User: A tryptophan sits among the nonpolar side chains of this site on a putative PDDEXK endonuclease from Endozoicomonas. How does the minibinder meet it?

Target: MSINSRQKGAAAEREFCKELLSLADIKLVRNLEQTRSGGFDLIPENQAQAQSWPWAIEVKRYASVTDSKIHGWLKQAVEQAELADKTPVLAYRADRQEWKVMLPVGQWNITPVPRGVEAYQWVTVDMGLASVVLAGSLNLQTTESMHRR

Starting binder: MEKYIEQIEAGLAQLAKSKDPEIQELYQKMSEKFKEKLAEAKEKGDEKILMDFMIEFVLEGLKLAAKFKKQGQLGENKEQLAFLIQFFPIKIN

In silico complex, binder last:
């Protein structure tokens, strides 16, 4: 991974977080307590929200996007989610295009988290729909969900 | 195949509780289409048909939720649309 890729990654995360804040009033920040992998999880700045935040969001911003790149990015997103014990999400944007967000759909057994990209059914949505899902996890979780062990 | 049926039926049951005309319209549309897709899936022995329908159902529900949010009406309808998040495999603990 080049130094330019790391700088692009941080800038991409700031862009994504800014748009999500505007759409859903959730302020995501980089988690500075990250592991030795060198990546930073995006988590809500609000501590109560951060404790219940279930998403591991991988953010990619490149000049162009191909199916091969998307597959590789999905693999990264799943691997990072496994490490964090969270649900994988991929957000990506090509130059002069809007953000696209890939969300895993399906009510699978979430203990343990499924391994591999093929374990998930992926849908690609815009930021408007993604913001409803991402914010909804903070507002739609129930006590019943917390007791389903 | 049964897991998809259970999830879809639970979601439809939540929509059916609403008195909101747009939610009822979504309920009628998705209920009719589910009946067709369920029959097709059973006839062909192909649960992918139900999985594809479930994805469409979730996306249509999210579009309506996003519309309500933009109009400031999501809070009023939040309970009937809350089931949508259950279609995402969220780690509970």
């Amino acid at each position: 991974m080049s130094i330019n890729s790391r700088q692009k990654g941080a800038a991409a995360e700031r862009e994504f977080c800014k748009e999500l804040l505007s759409l859903a009033d959730i302020k995501l920040v980089r988690n500075l307590e990250q592991t030795r992998s060198g990546g930073f999880d995006l988590i809500p700045e609000n501590q109560a929200q951060a404790q219940s935040w279930p998403w591991a969001i991988e953010v990619k911003r490149y000049a162009s996007v191909t199916d091969s790149k998307i597959h590789g990015w999905l693999k990264q997103a799943v691997e990072q989610a496994e490490l964090a014990d969270k649900t994988p999400v991929l957000a990506y944007r090509a130059d002069r295009q809007e953000w696209k967000v890939m969300l895993p759909v399906g009510q699978w057994n979430i203990t343990p988290v499924p391994r591999g990209v093929e374990a998930y059914q992926w849908v690609t949505v815009d930021m408007g729909l993604a913001s409803v899902v991402l914010a909804g996890s903070l507002n739609l979780q129930t006590t019943e969900s917390m007791h389903r062990r | 195949m049964e897991k998809y049926i259970e999830q879809i039926e639970a979601g439809l049951a939540q929509l059916a509780k609403s008195k909101d005309p747009e939610i009822q319209e979504l309920y009628q549309k998705m209920s009719e289409k589910f009946k067709e897709k369920l029959a097709e899936a059973k006839e062909k022995g192909d649960e992918k048909i139900l999985m594809d329908f479930m994805i469409e159902f979730v996306l249509e529900g999210l579009k309506l939720a996003a519309k309500f949010k933009k109009q400031g009406q999501l809070g009023e309808n939040k309970e009937q649309l809350a089931f949508l998040i259950q279609f995402f495999p969220i780690k509970i603990n």

Advisor: Binder loop residues Phe88 and Ile90 rest against that tryptophan, target Trp55, while binder helix 3 covers target Val123, Leu129 and Val133. All structures and binding outcomes here are computed predictions, not measurements. Each step makes substitutions in the parent, the best binder so far.

User: Do M51Q, A66L and L81M strengthen binding?

Advisor: Yes, predicted binding strengthens, making this the parent. On helix 3, Ala66 only grazes the target, whereas Leu66 covers target Gly128, Leu129 and Val132, plausibly burying more nonpolar surface. Gln51 loosens contact, Met81 makes none, and the pose shifts, so credit is uncertain.

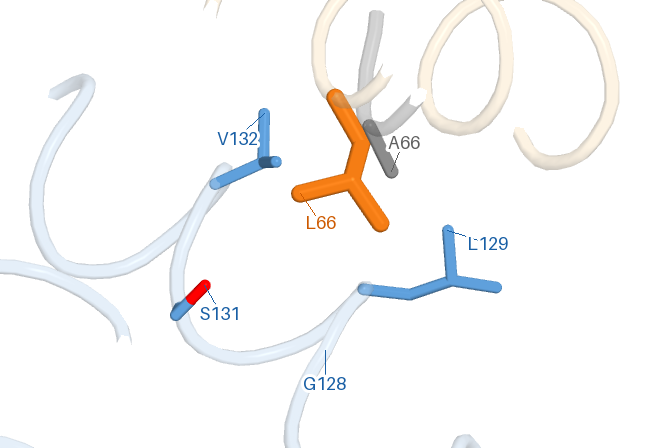
A66L, old side chain gray and new orange, with target Gly128, Leu129 and Val132 in blue. Here and below, any dashes link polar atoms that lie close in one sampled model; the text follows the consensus of the predictions, so the two can differ.

User: Do K63E, K78I and K91N make it bind better?

Advisor: No, it is predicted to bind worse. Loop residue Asn91 trades lysine's salt bridge to target Asp85 for hydrogen bonds, and Ile78 loses target Thr143. Either change may contribute.

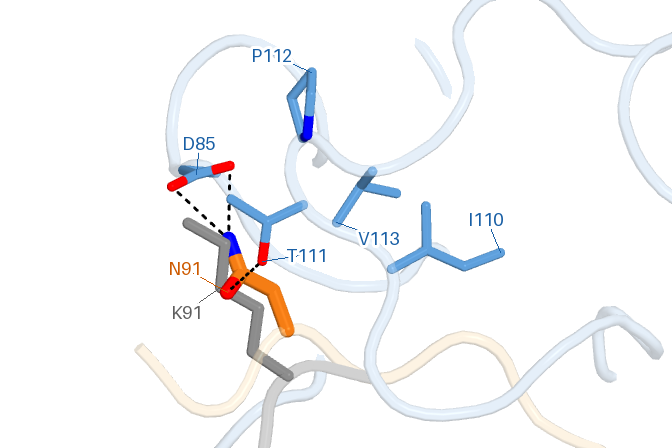
K91N with target Asp85, Thr111 and Val113.

User: What would you anticipate from K3W, K78L and P89F?

Advisor: A decline in predicted binding. Phe89 reaches target Leu103 and Val133 but loses proline's backbone hydrogen bond to target Thr87. The pose shifts, and binder Phe88 replaces Phe87 in bonding to target Gly106, suggesting a displaced loop.

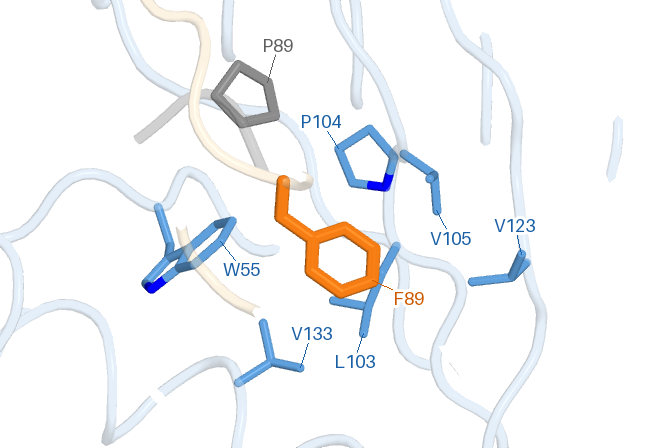
P89F, old binder overlaid on the new pose, with target Leu103, Val105 and Val133.

User: Would Q51H, I55T and E79S raise or lower binding?

Advisor: Lower it, the prediction says. His51 and Thr55 both hydrogen-bond to target Gln121, but threonine gives up isoleucine's contact with target Val105. Polar bonds may not repay lost nonpolar packing.

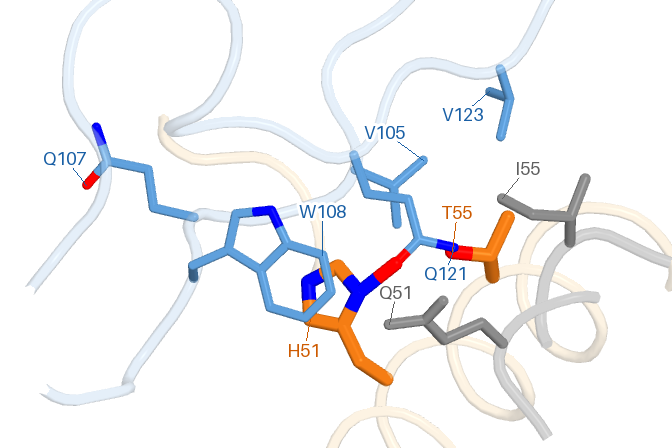
I55T and Q51H with target Val105, Gln121 and Val123.

User: Predict the consequence of K63E alone.

Advisor: Probably weaker engagement in the model. Both side chains lie against target Leu129, so the contacts don't explain the cost of reversing this charge.

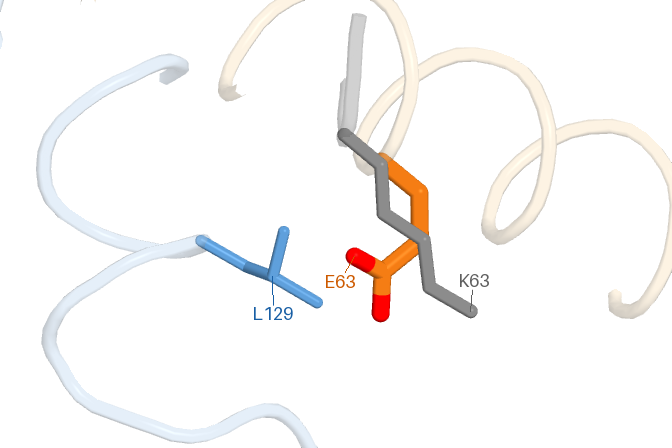
K63E with target Leu129.

User: With K48S, I55V and L66A, would binding get stronger?

Advisor: No, it is expected to weaken. Val55 loses target Gln121, and Ala66 scarcely reaches target Leu129 and Val132. Shorter side chains probably leave helix 3 less snugly seated.

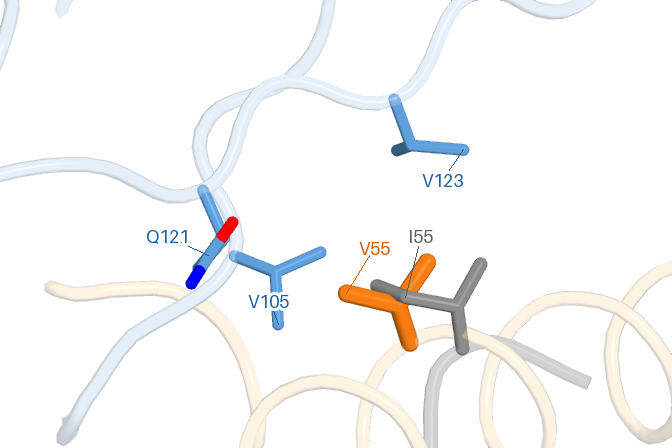
I55V with target Val105, Gln121 and Val123.

User: Do F57L, I85S and K91N strengthen binding?

Advisor: Yes, modelled binding strengthens, and all three carry forward. Ser85 gives up isoleucine's packing on target Val133 and Gly136, Asn91 loses the salt bridge, and Leu57 makes no lasting contact. The gain may come from a shifted pose, which brings binder Phe87, Pro89 and Ile90 onto target Val105, Trp55 and Gly136, respectively.

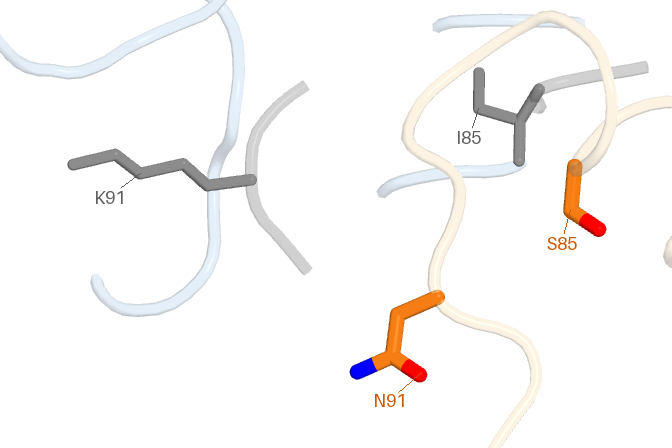
K91N and I85S, old binder overlaid on the new pose.

User: Does Q80V make it bind better?

Advisor: Yes, predicted binding goes up, giving a new parent. Neither side chain steadily touches the target, but binder Met54 and Met81 now reach target Val105 and Val132. This helix 4 substitution may act indirectly.

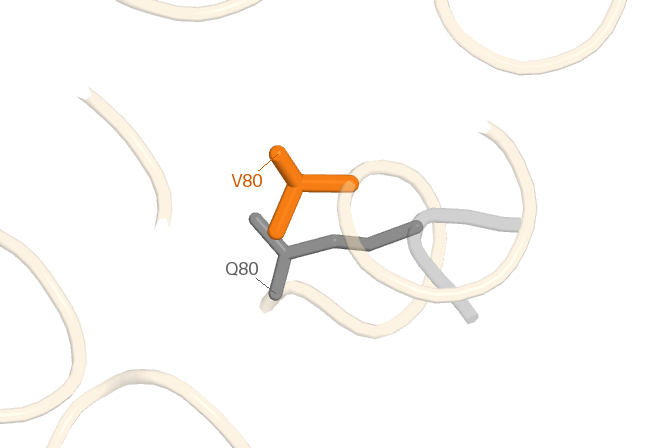
Q80V, with no target residue close enough to draw.

User: What would you anticipate from M54A, L62M and A65W?

Advisor: A steep predicted decline. Ala54 loses target Val105, Met62 moves toward target Val125 and Val133, and Trp65 meets target Val132 as binder Met81 leaves it. Lost packing or crowding could be responsible.

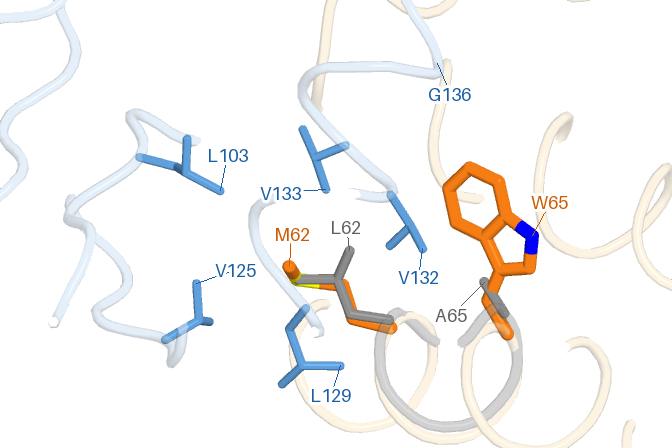
L62M and A65W with target Val125, Leu129, Val132 and Val133.

User: Would Q51E, L59V and I90R raise or lower binding?

Advisor: Most likely lower it, as modelled. The shorter Val59 only brushes target Val123, and Arg90 leaves target Val133 and Gly136, a patch probably ill suited to charge.

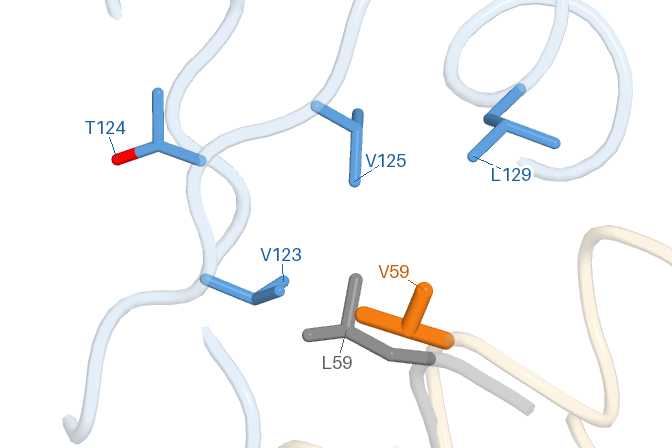
L59V with target Val123, Val125 and Leu129.

User: Predict the consequence of Q7I, I55V and N91D.

Advisor: Essentially no change in computed engagement, so the parent stays. Ile7 and Val55 lose packing, while Asp91 gains a backbone hydrogen bond with target Gly136. These effects may cancel.

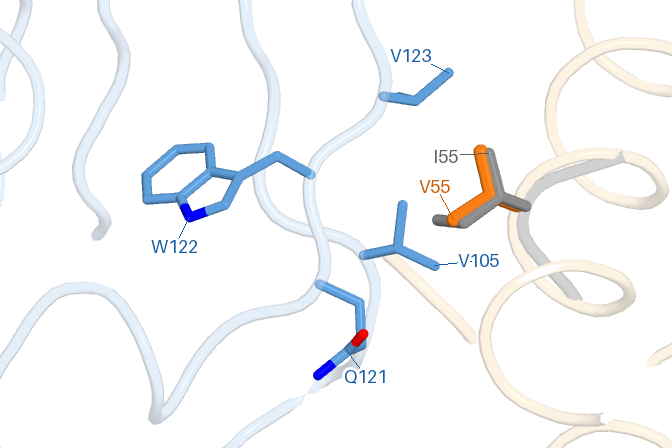
I55V with target Val105, Gln121 and Val123.

User: With L66I, Q86N and F87I, would binding get stronger?

Advisor: No, predicted binding weakens sharply, and the binder cannot be placed reliably. In the parent, Leu66 covers target Leu129 and Phe87 lies on target Val105. Isoleucine, branching near the backbone, may fit either spot poorly.

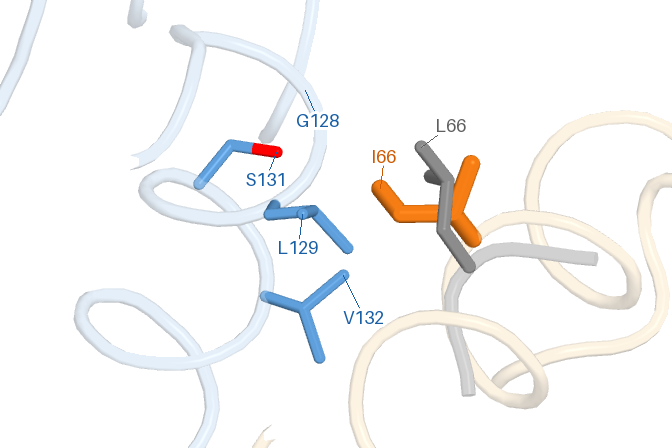
L66I with target Gly128, Leu129 and Val132.

User: Do K69I, F87I and P89V strengthen binding?

Advisor: No, modelled binding gets much weaker, with no trustworthy arrangement to inspect. The loop loses both the Phe87 ring and the rigid Pro89, which meets target Trp55 and Trp108 in the parent, so its shape may suffer.

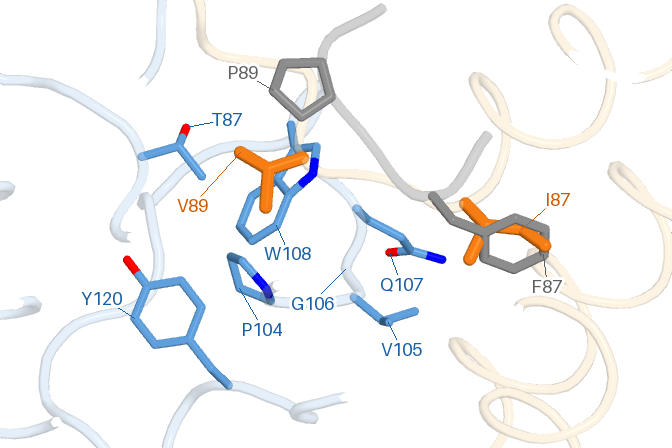
P89V and F87I, overlaid on the earlier pose, with target Thr87, Val105 and Trp108.

User: Do K63L, L84E and F87Y make it bind better?

Advisor: No, it is predicted to bind far worse, and its placement is uncertain. Replacing binder Phe87 is again a suspect, though never tested alone, and Glu84 may put charge beside target Val132.

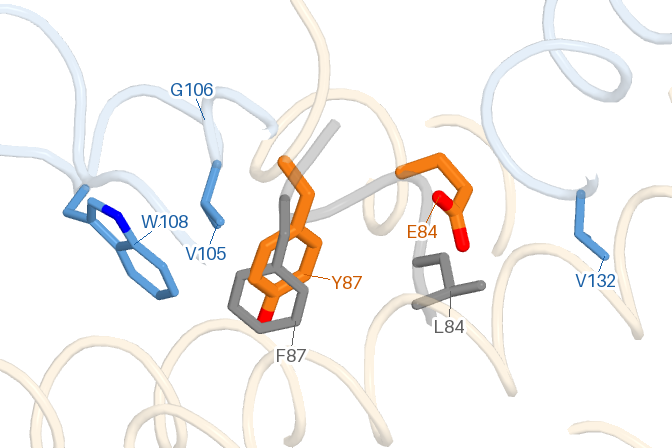
F87Y and L84E with target Val105, Gly106 and Val132.

User: What would you anticipate from L62F?

Advisor: A large decline in predicted binding. Leucine rests on target Val132, whereas the ring reaches target Leu103, Val125, Leu129 and Val133, and binder Lys63 loses its contact. Despite touching more, phenylalanine may wedge helix 3 out of place.

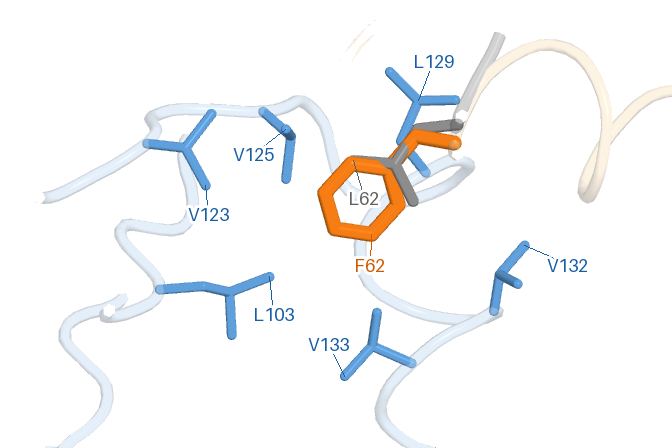
L62F with target Leu103, Val125, Leu129 and Val133.

User: Would L84K raise or lower binding?

Advisor: Lower it greatly, by prediction. Leu84 on helix 4 just skims target Val132. Lysine presses against that valine and hydrogen-bonds to its backbone, while binder Leu62 and Met81 lose it. A polar group here may disrupt nonpolar packing.

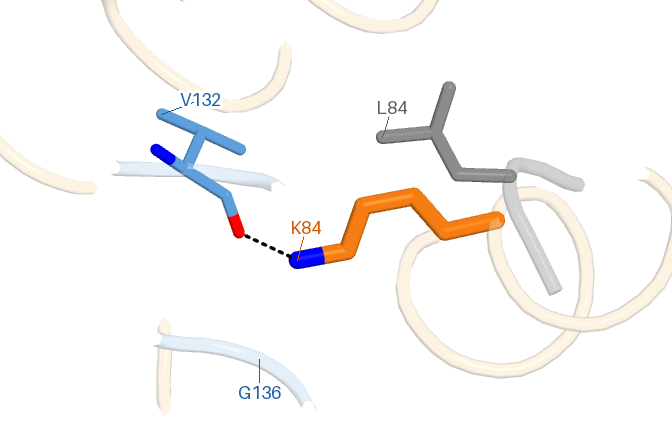
L84K with target Val132 and Gly136.

User: Predict the consequence of I90T.

Advisor: Weaker engagement is expected. Like arginine, threonine loses the loop's contact with target Val133 and Gly136, suggesting that this position needs a sizeable nonpolar side chain.

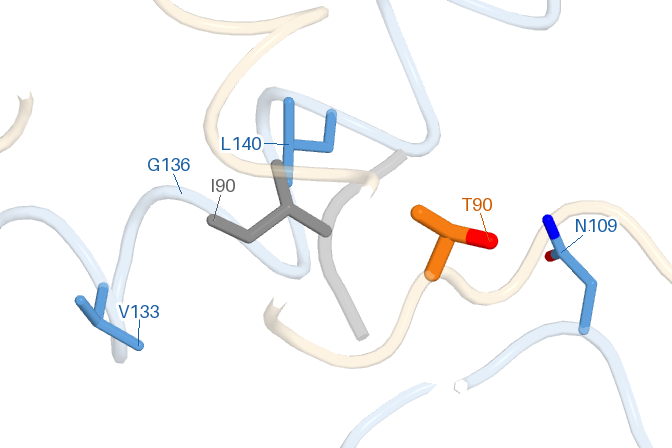
I90T with target Val133, Gly136 and Leu140.

User: With Q51K, L66Q and L84Y, would binding get stronger?

Advisor: No, computed binding weakens greatly. Lys51 slips from target Gln121, Gln66 keeps leucine's neighbours, and Tyr84 meets target Val132 as binder Met81 loses it. Polar groups against this nonpolar target helix are a plausible cause.

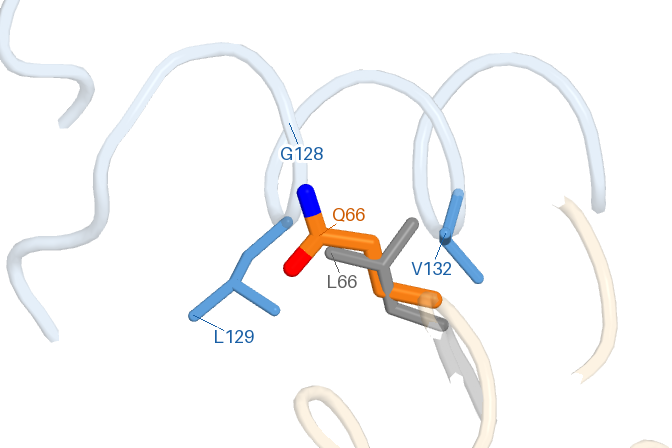
L66Q with target Gly128, Leu129 and Val132.

User: Which design is best overall?

Advisor: The parent formed by Q80V, which also carries M51Q, F57L, A66L, L81M, I85S and K91N. It is predicted to bind far better than the start.

Final binder: MEKYIEQIEAGLAQLAKSKDPEIQELYQKMSEKFKEKLAEAKEKGDEKILQDFMIELVLEGLKLALKFKKQGQLGENKEVMAFLSQFFPININ

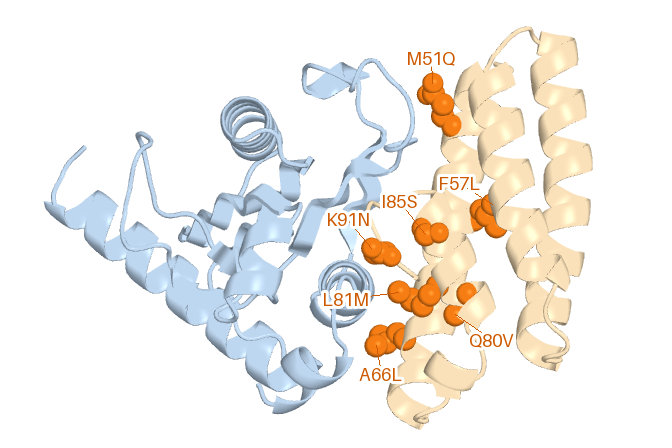
The final complex, target pale blue and binder pale orange, with side chains changed from the start as orange spheres.

User: What does this target want from a binder?

Advisor: The predictions favor a largely nonpolar helix and loop. On binder helix 3, Met54, Ile55 and Leu59 cover target Val105 and Val123, while Leu62 and Leu66 meet target Val132. Leucine is preferred over phenylalanine at 62, and lysine over glutamate at 63.

In the binder loop, they favor aromatic Phe87 on target Val105 with a backbone bond to target Gly106, Phe88 and rigid Pro89 against target Trp55, and nonpolar Ile90 on target Val133. Away from the interface, valine does better than glutamine at binder position 80.

They argue against polar side chains at binder positions 84 and 90 and, less certainly because those substitutions come in groups, against replacing Leu66, Phe87 or Pro89. Extra contacts or hydrogen bonds alone do not ensure better predicted binding.